# Designing a nanobody against an HPF/RaiA family protein

The target is an HPF/RaiA family ribosome-associated protein from unclassified Betaproteobacteria, possibly a single domain of it.

Target sequence: MDRETLEGRIQLELAQLQARFPQVSACRSTLDEWQEDGNSRYALRLDIRWPQHQTLVSGDAKDNPLGALRAALEAAERQLQQEPGVKRGKP

Starting nanobody: QVQLQESGGGLVQAGGSLRLSCAASGNIHRIWIMGWYRQAPGKERELVASITSSGSTNYADSVKGRFTISRDNAKNTVYLQMNSLKPEDTAVYYCAALELSRGGAKTLGEGSYDYWGQGTQVTVSS

Co-folded model of the target and the binder:
Amino acid sequence: MDRETLEGRIQLELAQLQARFPQVSACRSTLDEWQEDGNSRYALRLDIRWPQHQTLVSGDAKDNPLGALRAALEAAERQLQQEPGVKRGKP
Amino acid sequence: QVQLQESGGGLVQAGGSLRLSCAASGNIHRIWIMGWYRQAPGKERELVASITSSGSTNYADSVKGRFTISRDNAKNTVYLQMNSLKPEDTAVYYCAALELSRGGAKTLGEGSYDYWGQGTQVTVSS
């Protein structure tokens, strides 16, 4: 997967996350890559802003940046669903 | 797994400058944000400045325009340039780092940071 296609997929998924949690005012992402034990590791890091709060997320995966994206989205949704001041928008 | 070492504290006259350094070592690849906190006697520890791995910064209102946080990724070091120092800036300054690894999420608040330095004293005399 080339970089432009990966970035486009990330932005699409973040837009969908923001649609499910309309109190989120901004979500910035950074993809980190490094070598660990001879394998590529990926971390997608999210900085999620919502009123009076900031939620930081890291999704991590070996060899698969889409795996890191999936992990970050699952962690973000789990964390935001637990927050009493964050409600889903329209059902 | 991450060690933070502060340096650069000391005694300075009001209006003077100091530069604090915080060197990170160990398994640093999962560090998302590093920052400086301070604690004056009888007060709660408070955020001074923070910087993400991508370079985004936050500052406490009380230091905006006077303090600058920066990061040297090659040295894994974060700096706090403190200008126009006031006696109210007197405190122990702590470097802190937040690790976000494998599927983690945190909403920032008290106790969010995983690693802390031992602190460096900054004393501003009038």

The site spans the target's strands around R28–E36, R41–R49 and H53–D60, plus the helix carrying A75 and Q79. All structures and binding outcomes here come from computer prediction, not measurement.

Numbering is sequential along each chain. Substituted residues belong to the nanobody, and their contact partners to the target. Each variant is built on and compared with the running best, initially the starting nanobody.

## Variant 1

W32 in CDR1 packs against R45, L46 and L56. In CDR3, S101 grazes S58, while T107 hydrogen-bonds to T55, Q79 and E83. What does W32F/S101G/T107P do?

Result: Predicted affinity is lower, and no reliable pose emerges. Proline cannot make threonine's side-chain hydrogen bonds, which may contribute.

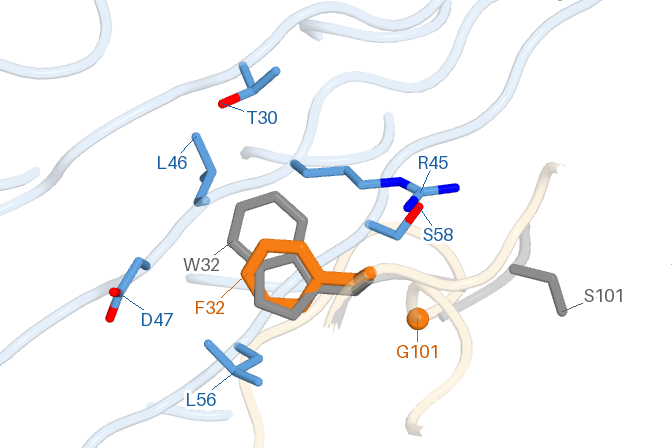
W32F/S101G overlaid on the earlier pose near target R45, L56 and S58, with old side chains gray, new ones orange and target residues blue. Here and below, any dashes link polar atoms that lie close in one sampled model; the text counts only contacts that most of the models share.

## Variant 2

S54 in CDR2 lightly touches T30. How does S54D/T107P fare?

Result: The pair is computed to be unfavorable, again with an uncertain pose. Suspicion falls on the recurring proline, though it is never tested alone.

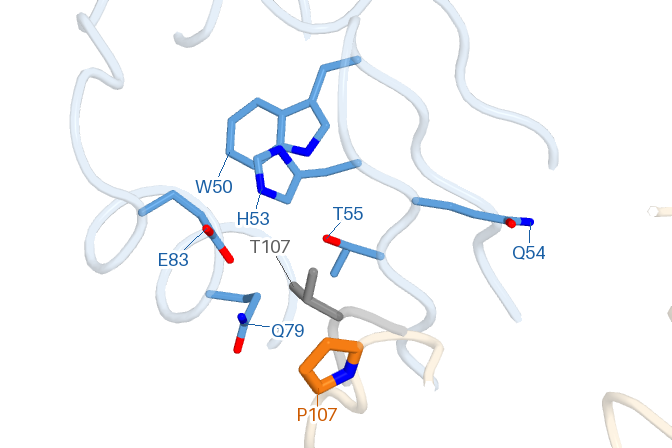
T107P near target H53, T55, Q79 and E83.

## Variant 3

K106 in CDR3 forms a backbone hydrogen bond with L56. Does K106Q matter?

Result: Predicted affinity is essentially unchanged, and the substitution is not kept. Glutamine preserves the bond, as expected for a main-chain contact, although nanobody L100 stops packing against S58.

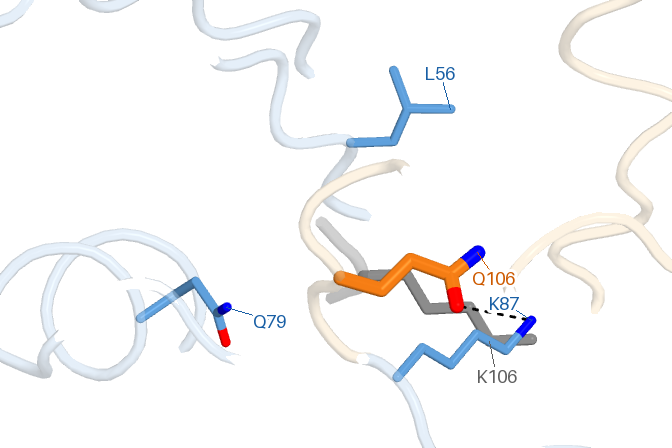
K106Q near target L56, Q79 and K87.

## Variant 4

W32 lies against R45, L46 and L56, and S53 in CDR2 brushes R45. What follows from W32F/S53T?

Result: Predicted affinity is higher, making this the running best. F32 still packs against R45 and L56, while T53 has no stable contact. The smaller ring apparently suffices, but either substitution could supply the gain.

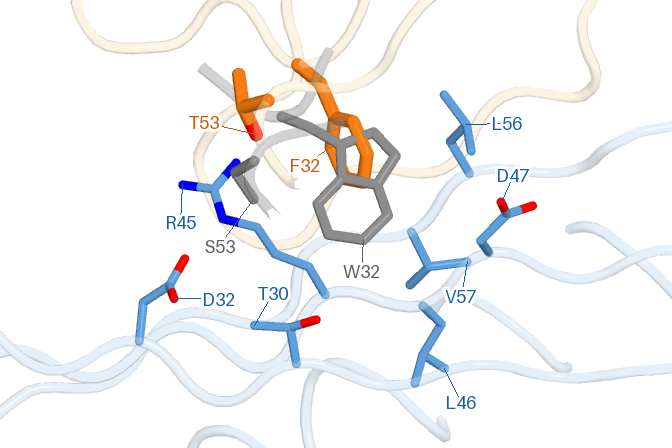
W32F/S53T near target T30, R45 and L56.

## Variant 5

S54 makes only slight contact with T30. What happens with S54I?

Result: The substitution is computed to be favorable and is carried forward. I54 packs against R28, S29, T30, R45 and L46. Its branched hydrocarbon probably covers strand surface beyond serine's reach, since even polar residues offer carbon atoms to pack against.

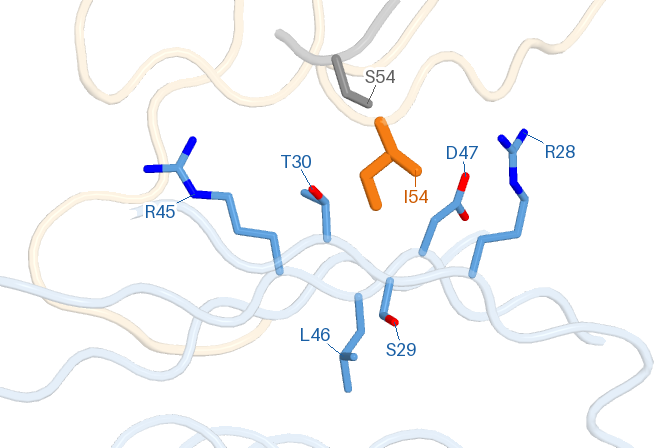
S54I near target R28, S29, T30, R45 and L46.

## Variant 6

I33 in CDR1 rests on L56. In CDR3, A105 packs against V57, A75 and Q79, and L108 against Q54 and L56, with a backbone bond to Q54. How does I33V/A105V/L108P compare?

Result: Predicted affinity rises, and all three are kept. V33 only grazes L56, V105 packs against A75 and Q79, and P108 retains the packing but loses the backbone bond. Nanobody L98 gains contact with L56, while T107 loses its bonds to T55 and Q79. Proline may stiffen the loop helpfully, but the contacts do not clearly explain the gain.

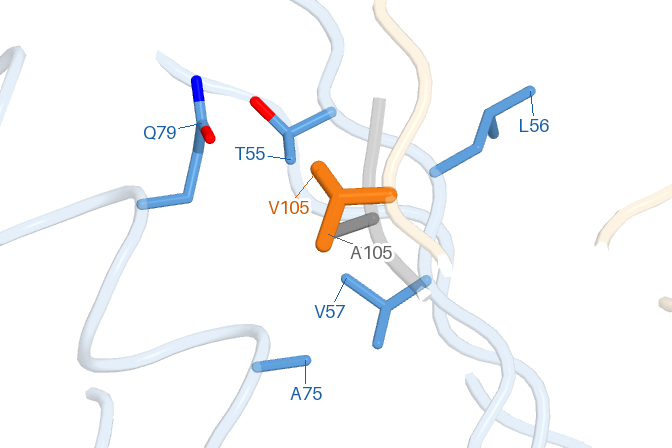
A105V near target V57, A75 and Q79.

## Variant 7

L100 in CDR3 packs against L56, V57 and S58. What is the effect of L100V?

Result: Predicted affinity is much lower, with no dependable pose. Valine is also hydrophobic but shorter, so leucine's reach to this strand probably matters.

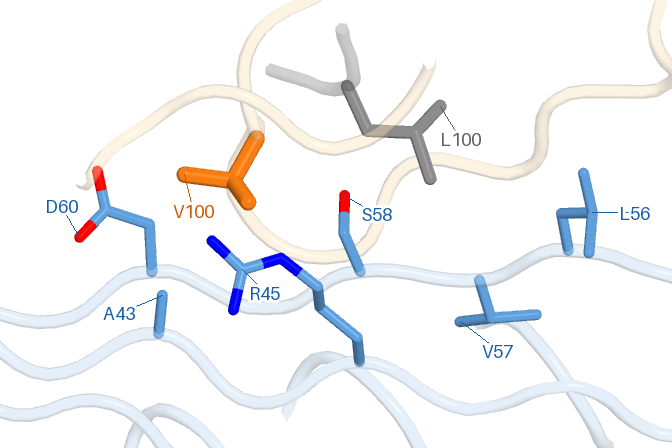
L100V near target L56, V57 and S58.

## Variant 8

F32 contacts R45, L46 and L56, L100 lies along L56–S58, and R102 in CDR3 skims D60. What does F32V/L100S/R102H do?

Result: The combination is computed to be strongly unfavorable, and its pose is unresolved. Shortening L100 may be enough to explain this, given variant 7; removing the aromatic ring could add to it.

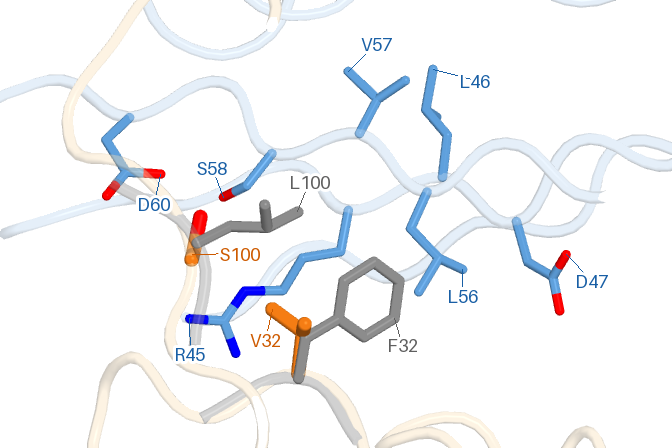
L100S/F32V overlaid on the earlier pose near target R45, L56, V57 and S58.

## Variant 9

I54 covers R28–T30, L46 and D47, while V105 meets A75 and Q79. How does I54S/V105S fare?

Result: Predicted affinity is far lower. S54 packs only against R28, although it and nanobody T53 hydrogen-bond to T30, and S105 bonds to Q79. These polar contacts apparently cannot replace the lost packing, consistent with variant 5.

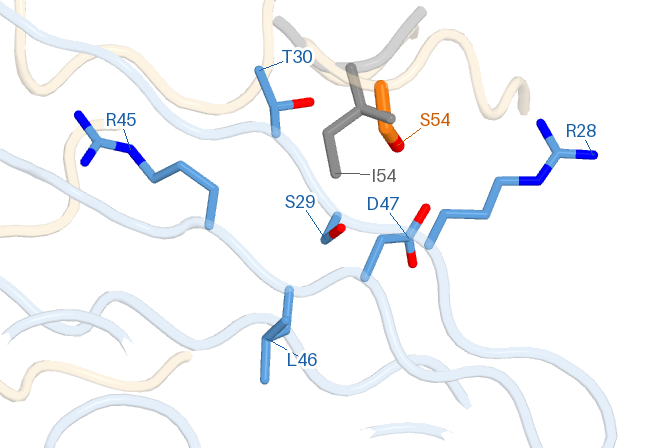
I54S near target R28, T30, L46 and D47.

## Variant 10

V33 is in marginal contact with L56. What follows from V33M?

Result: This is computed to be highly unfavorable, even though M33 packs against L56. The contacts do not explain the drop; perhaps a long, unbranched side chain disturbs the nanobody's loops.

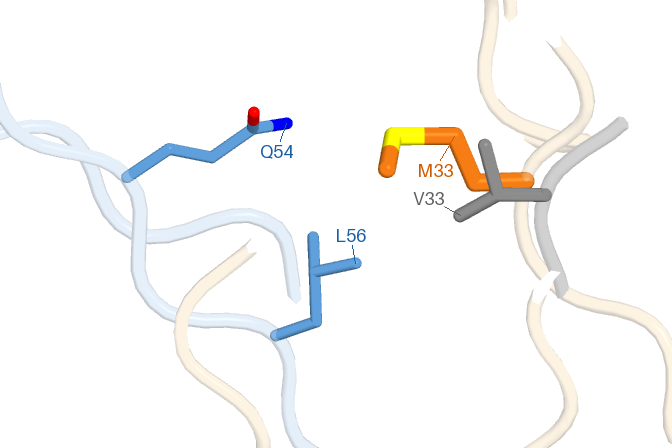
V33M near target Q54 and L56.

## Variant 11

The backbones of I31 in CDR1 and K106 hydrogen-bond to R45 and L56, respectively. What happens with I31L/K106N?

Result: Predicted affinity is higher, and this becomes the running best. Both backbone bonds go, and L31 only brushes R45, but N106 hydrogen-bonds to T55, Q79 and E83. Nanobody L100 and S101 gain backbone bonds to S58 as G104 loses its own, suggesting that CDR3 resettles. Asparagine's short amide may bridge strand and helix as glutamine did not, though I31L could share the credit.

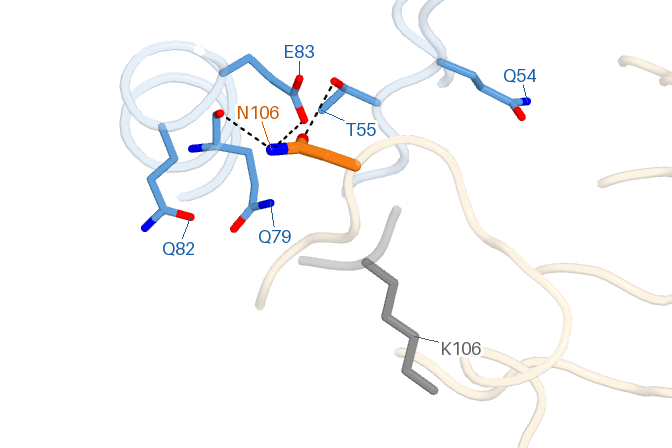
K106N near target T55, Q79 and E83, with the old binder overlaid on the new pose.

## Variant 12

T53 grazes T30, D32 and R45, G104 grazes L56, V57 and Q79, and N106 bonds to strand and helix. How does T53E/G104L/N106T compare?

Result: Predicted affinity falls sharply, leaving no trustworthy pose. Losing the amide, crowding the glycine position or placing a negative charge near target D32 could each be responsible.

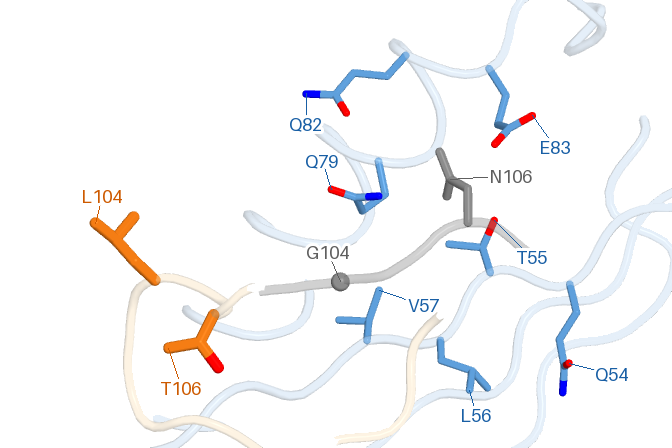
N106T/G104L overlaid on the earlier pose near target T55, L56, Q79 and E83.

## Variant 13

R30 in CDR1 packs against W34 and forms salt bridges with E36 and D60, despite nearby target R41. V33 brushes L56. What does R30Y/V33T do?

Result: The pair is computed to be very unfavorable, and its placement is uncertain. Uncharged tyrosine cannot form those salt bridges, a plausible cause, although V33M shows that position 33 is also sensitive.

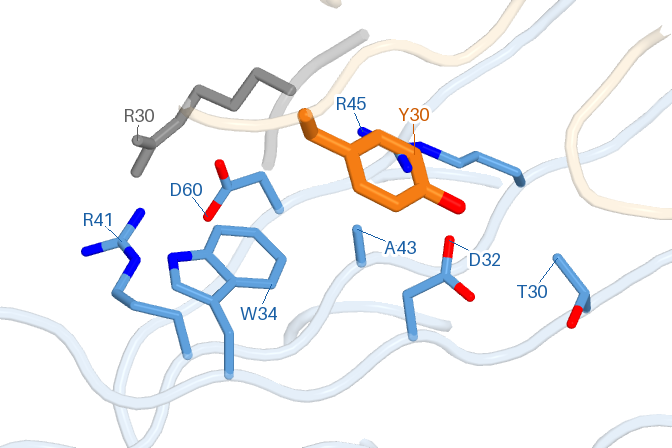
R30Y overlaid on the earlier pose near target W34, R41 and D60.

## Variant 14

I54 spans R28–T30 and R45–D47, R102 rests on D60, and T107 hydrogen-bonds to H53 and Q54. How does I54N/R102E/T107Q fare?

Result: Predicted affinity is lower. N54 packs only against R28 and bonds to T30, E102 contacts A71 instead of D60, and Q107 bonds to the Q52 and Q54 backbone. Reduced packing at 54 again seems a likely contributor, as does reversing the charge near D60.

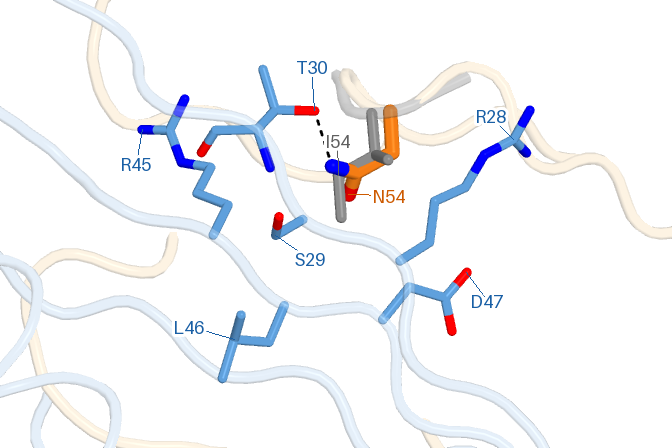
I54N near target R28, T30, R45 and D47.

## Variant 15

L31 makes only glancing contact with R45. What is the effect of L31F?

Result: Predicted affinity is much lower. F31 finds no lasting partner, nanobody H29 and R30 stop packing against W34, and R30 loses its E36 salt bridge. The bulky ring probably displaces CDR1, harming its neighbors' contacts.

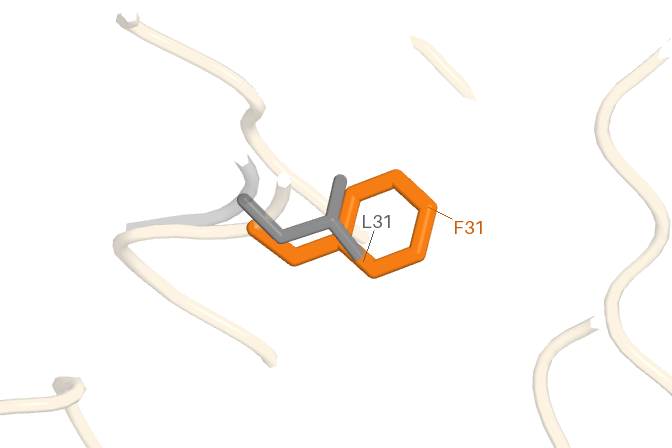
L31F, with no target residue close enough to be drawn.

## Variant 16

T57 in CDR2 skims R49, S101 makes a backbone bond to S58, and T107 bonds to H53 and Q54. What follows from T57K/S101R/T107F?

Result: The set is computed to be strongly unfavorable. K57 stays near the like-charged R49, and R101 loses the S58 bond. F107 keeps its backbone pairing with Q54 but only packs against H53. Repulsion and lost hydrogen bonds may both contribute.

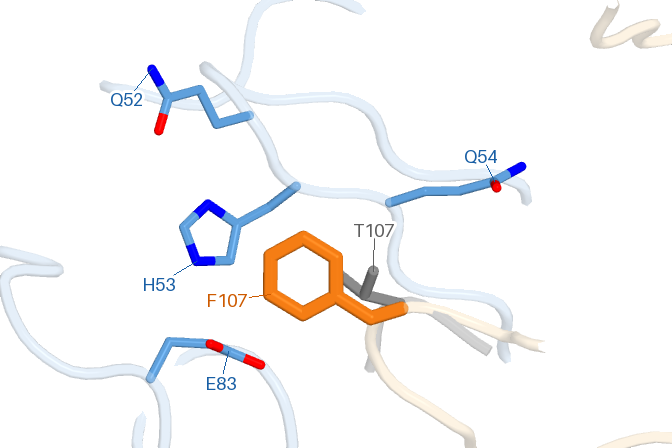
T107F near target Q52, H53 and Q54.

## Variant 17

F32 packs against R45, L56 and V57, and N106 bonds to T55, Q79 and E83. What happens with F32Y/N106G?

Result: Predicted affinity is far lower, with no convincing pose. Glycine removes the bridging amide, and tyrosine's hydroxyl may suit this largely hydrophobic spot poorly; their effects cannot be separated.

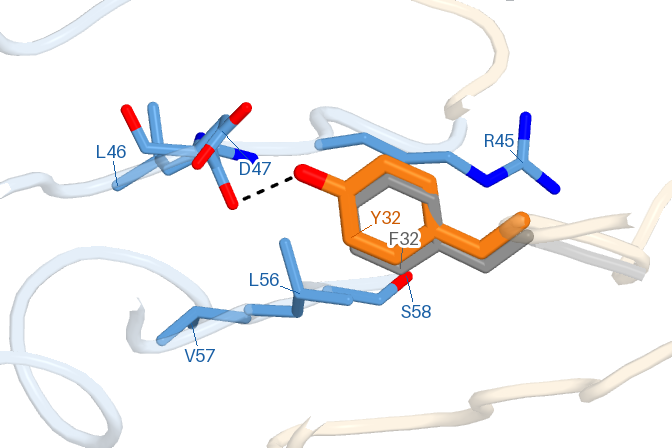
F32Y near target R45, L56 and V57.

## What this target wants

Variant 11 is the overall best, with a confidently modelled interface and much higher predicted affinity than the start. It carries I31L/W32F/I33V/S53T/S54I/A105V/K106N/L108P.

Final nanobody: QVQLQESGGGLVQAGGSLRLSCAASGNIHRLFVMGWYRQAPGKERELVASITTIGSTNYADSVKGRFTISRDNAKNTVYLQMNSLKPEDTAVYYCAALELSRGGVNTPGEGSYDYWGQGTQVTVSS

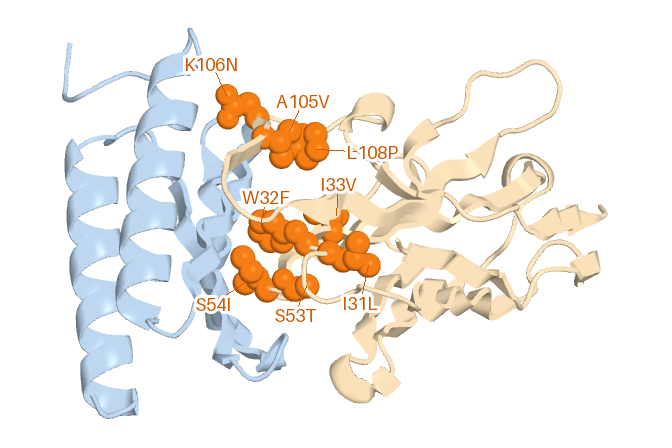
The final complex, with the target pale blue, the nanobody pale orange and the side chains that differ from the start as orange spheres.

The predictions favor hydrophobic packing on the target's strands: isoleucine at nanobody position 54 over R28–T30 and R45–D47, and leucine at 100 against V57 and S58. These have the clearest support, from single substitutions. Phenylalanine at 32 also appears to suit R45 and L56.

Around this packing, they favor arginine at 30 facing W34, E36 and D60, asparagine at 106 linking T55 to Q79 and E83, and a CDR3 backbone paired with Q54, L56 and S58. That evidence comes from modelled contacts and combined substitutions.

They disfavor shortening L100, small polar residues at 54, phenylalanine at 31, methionine at 33 and, less certainly, proline at 107.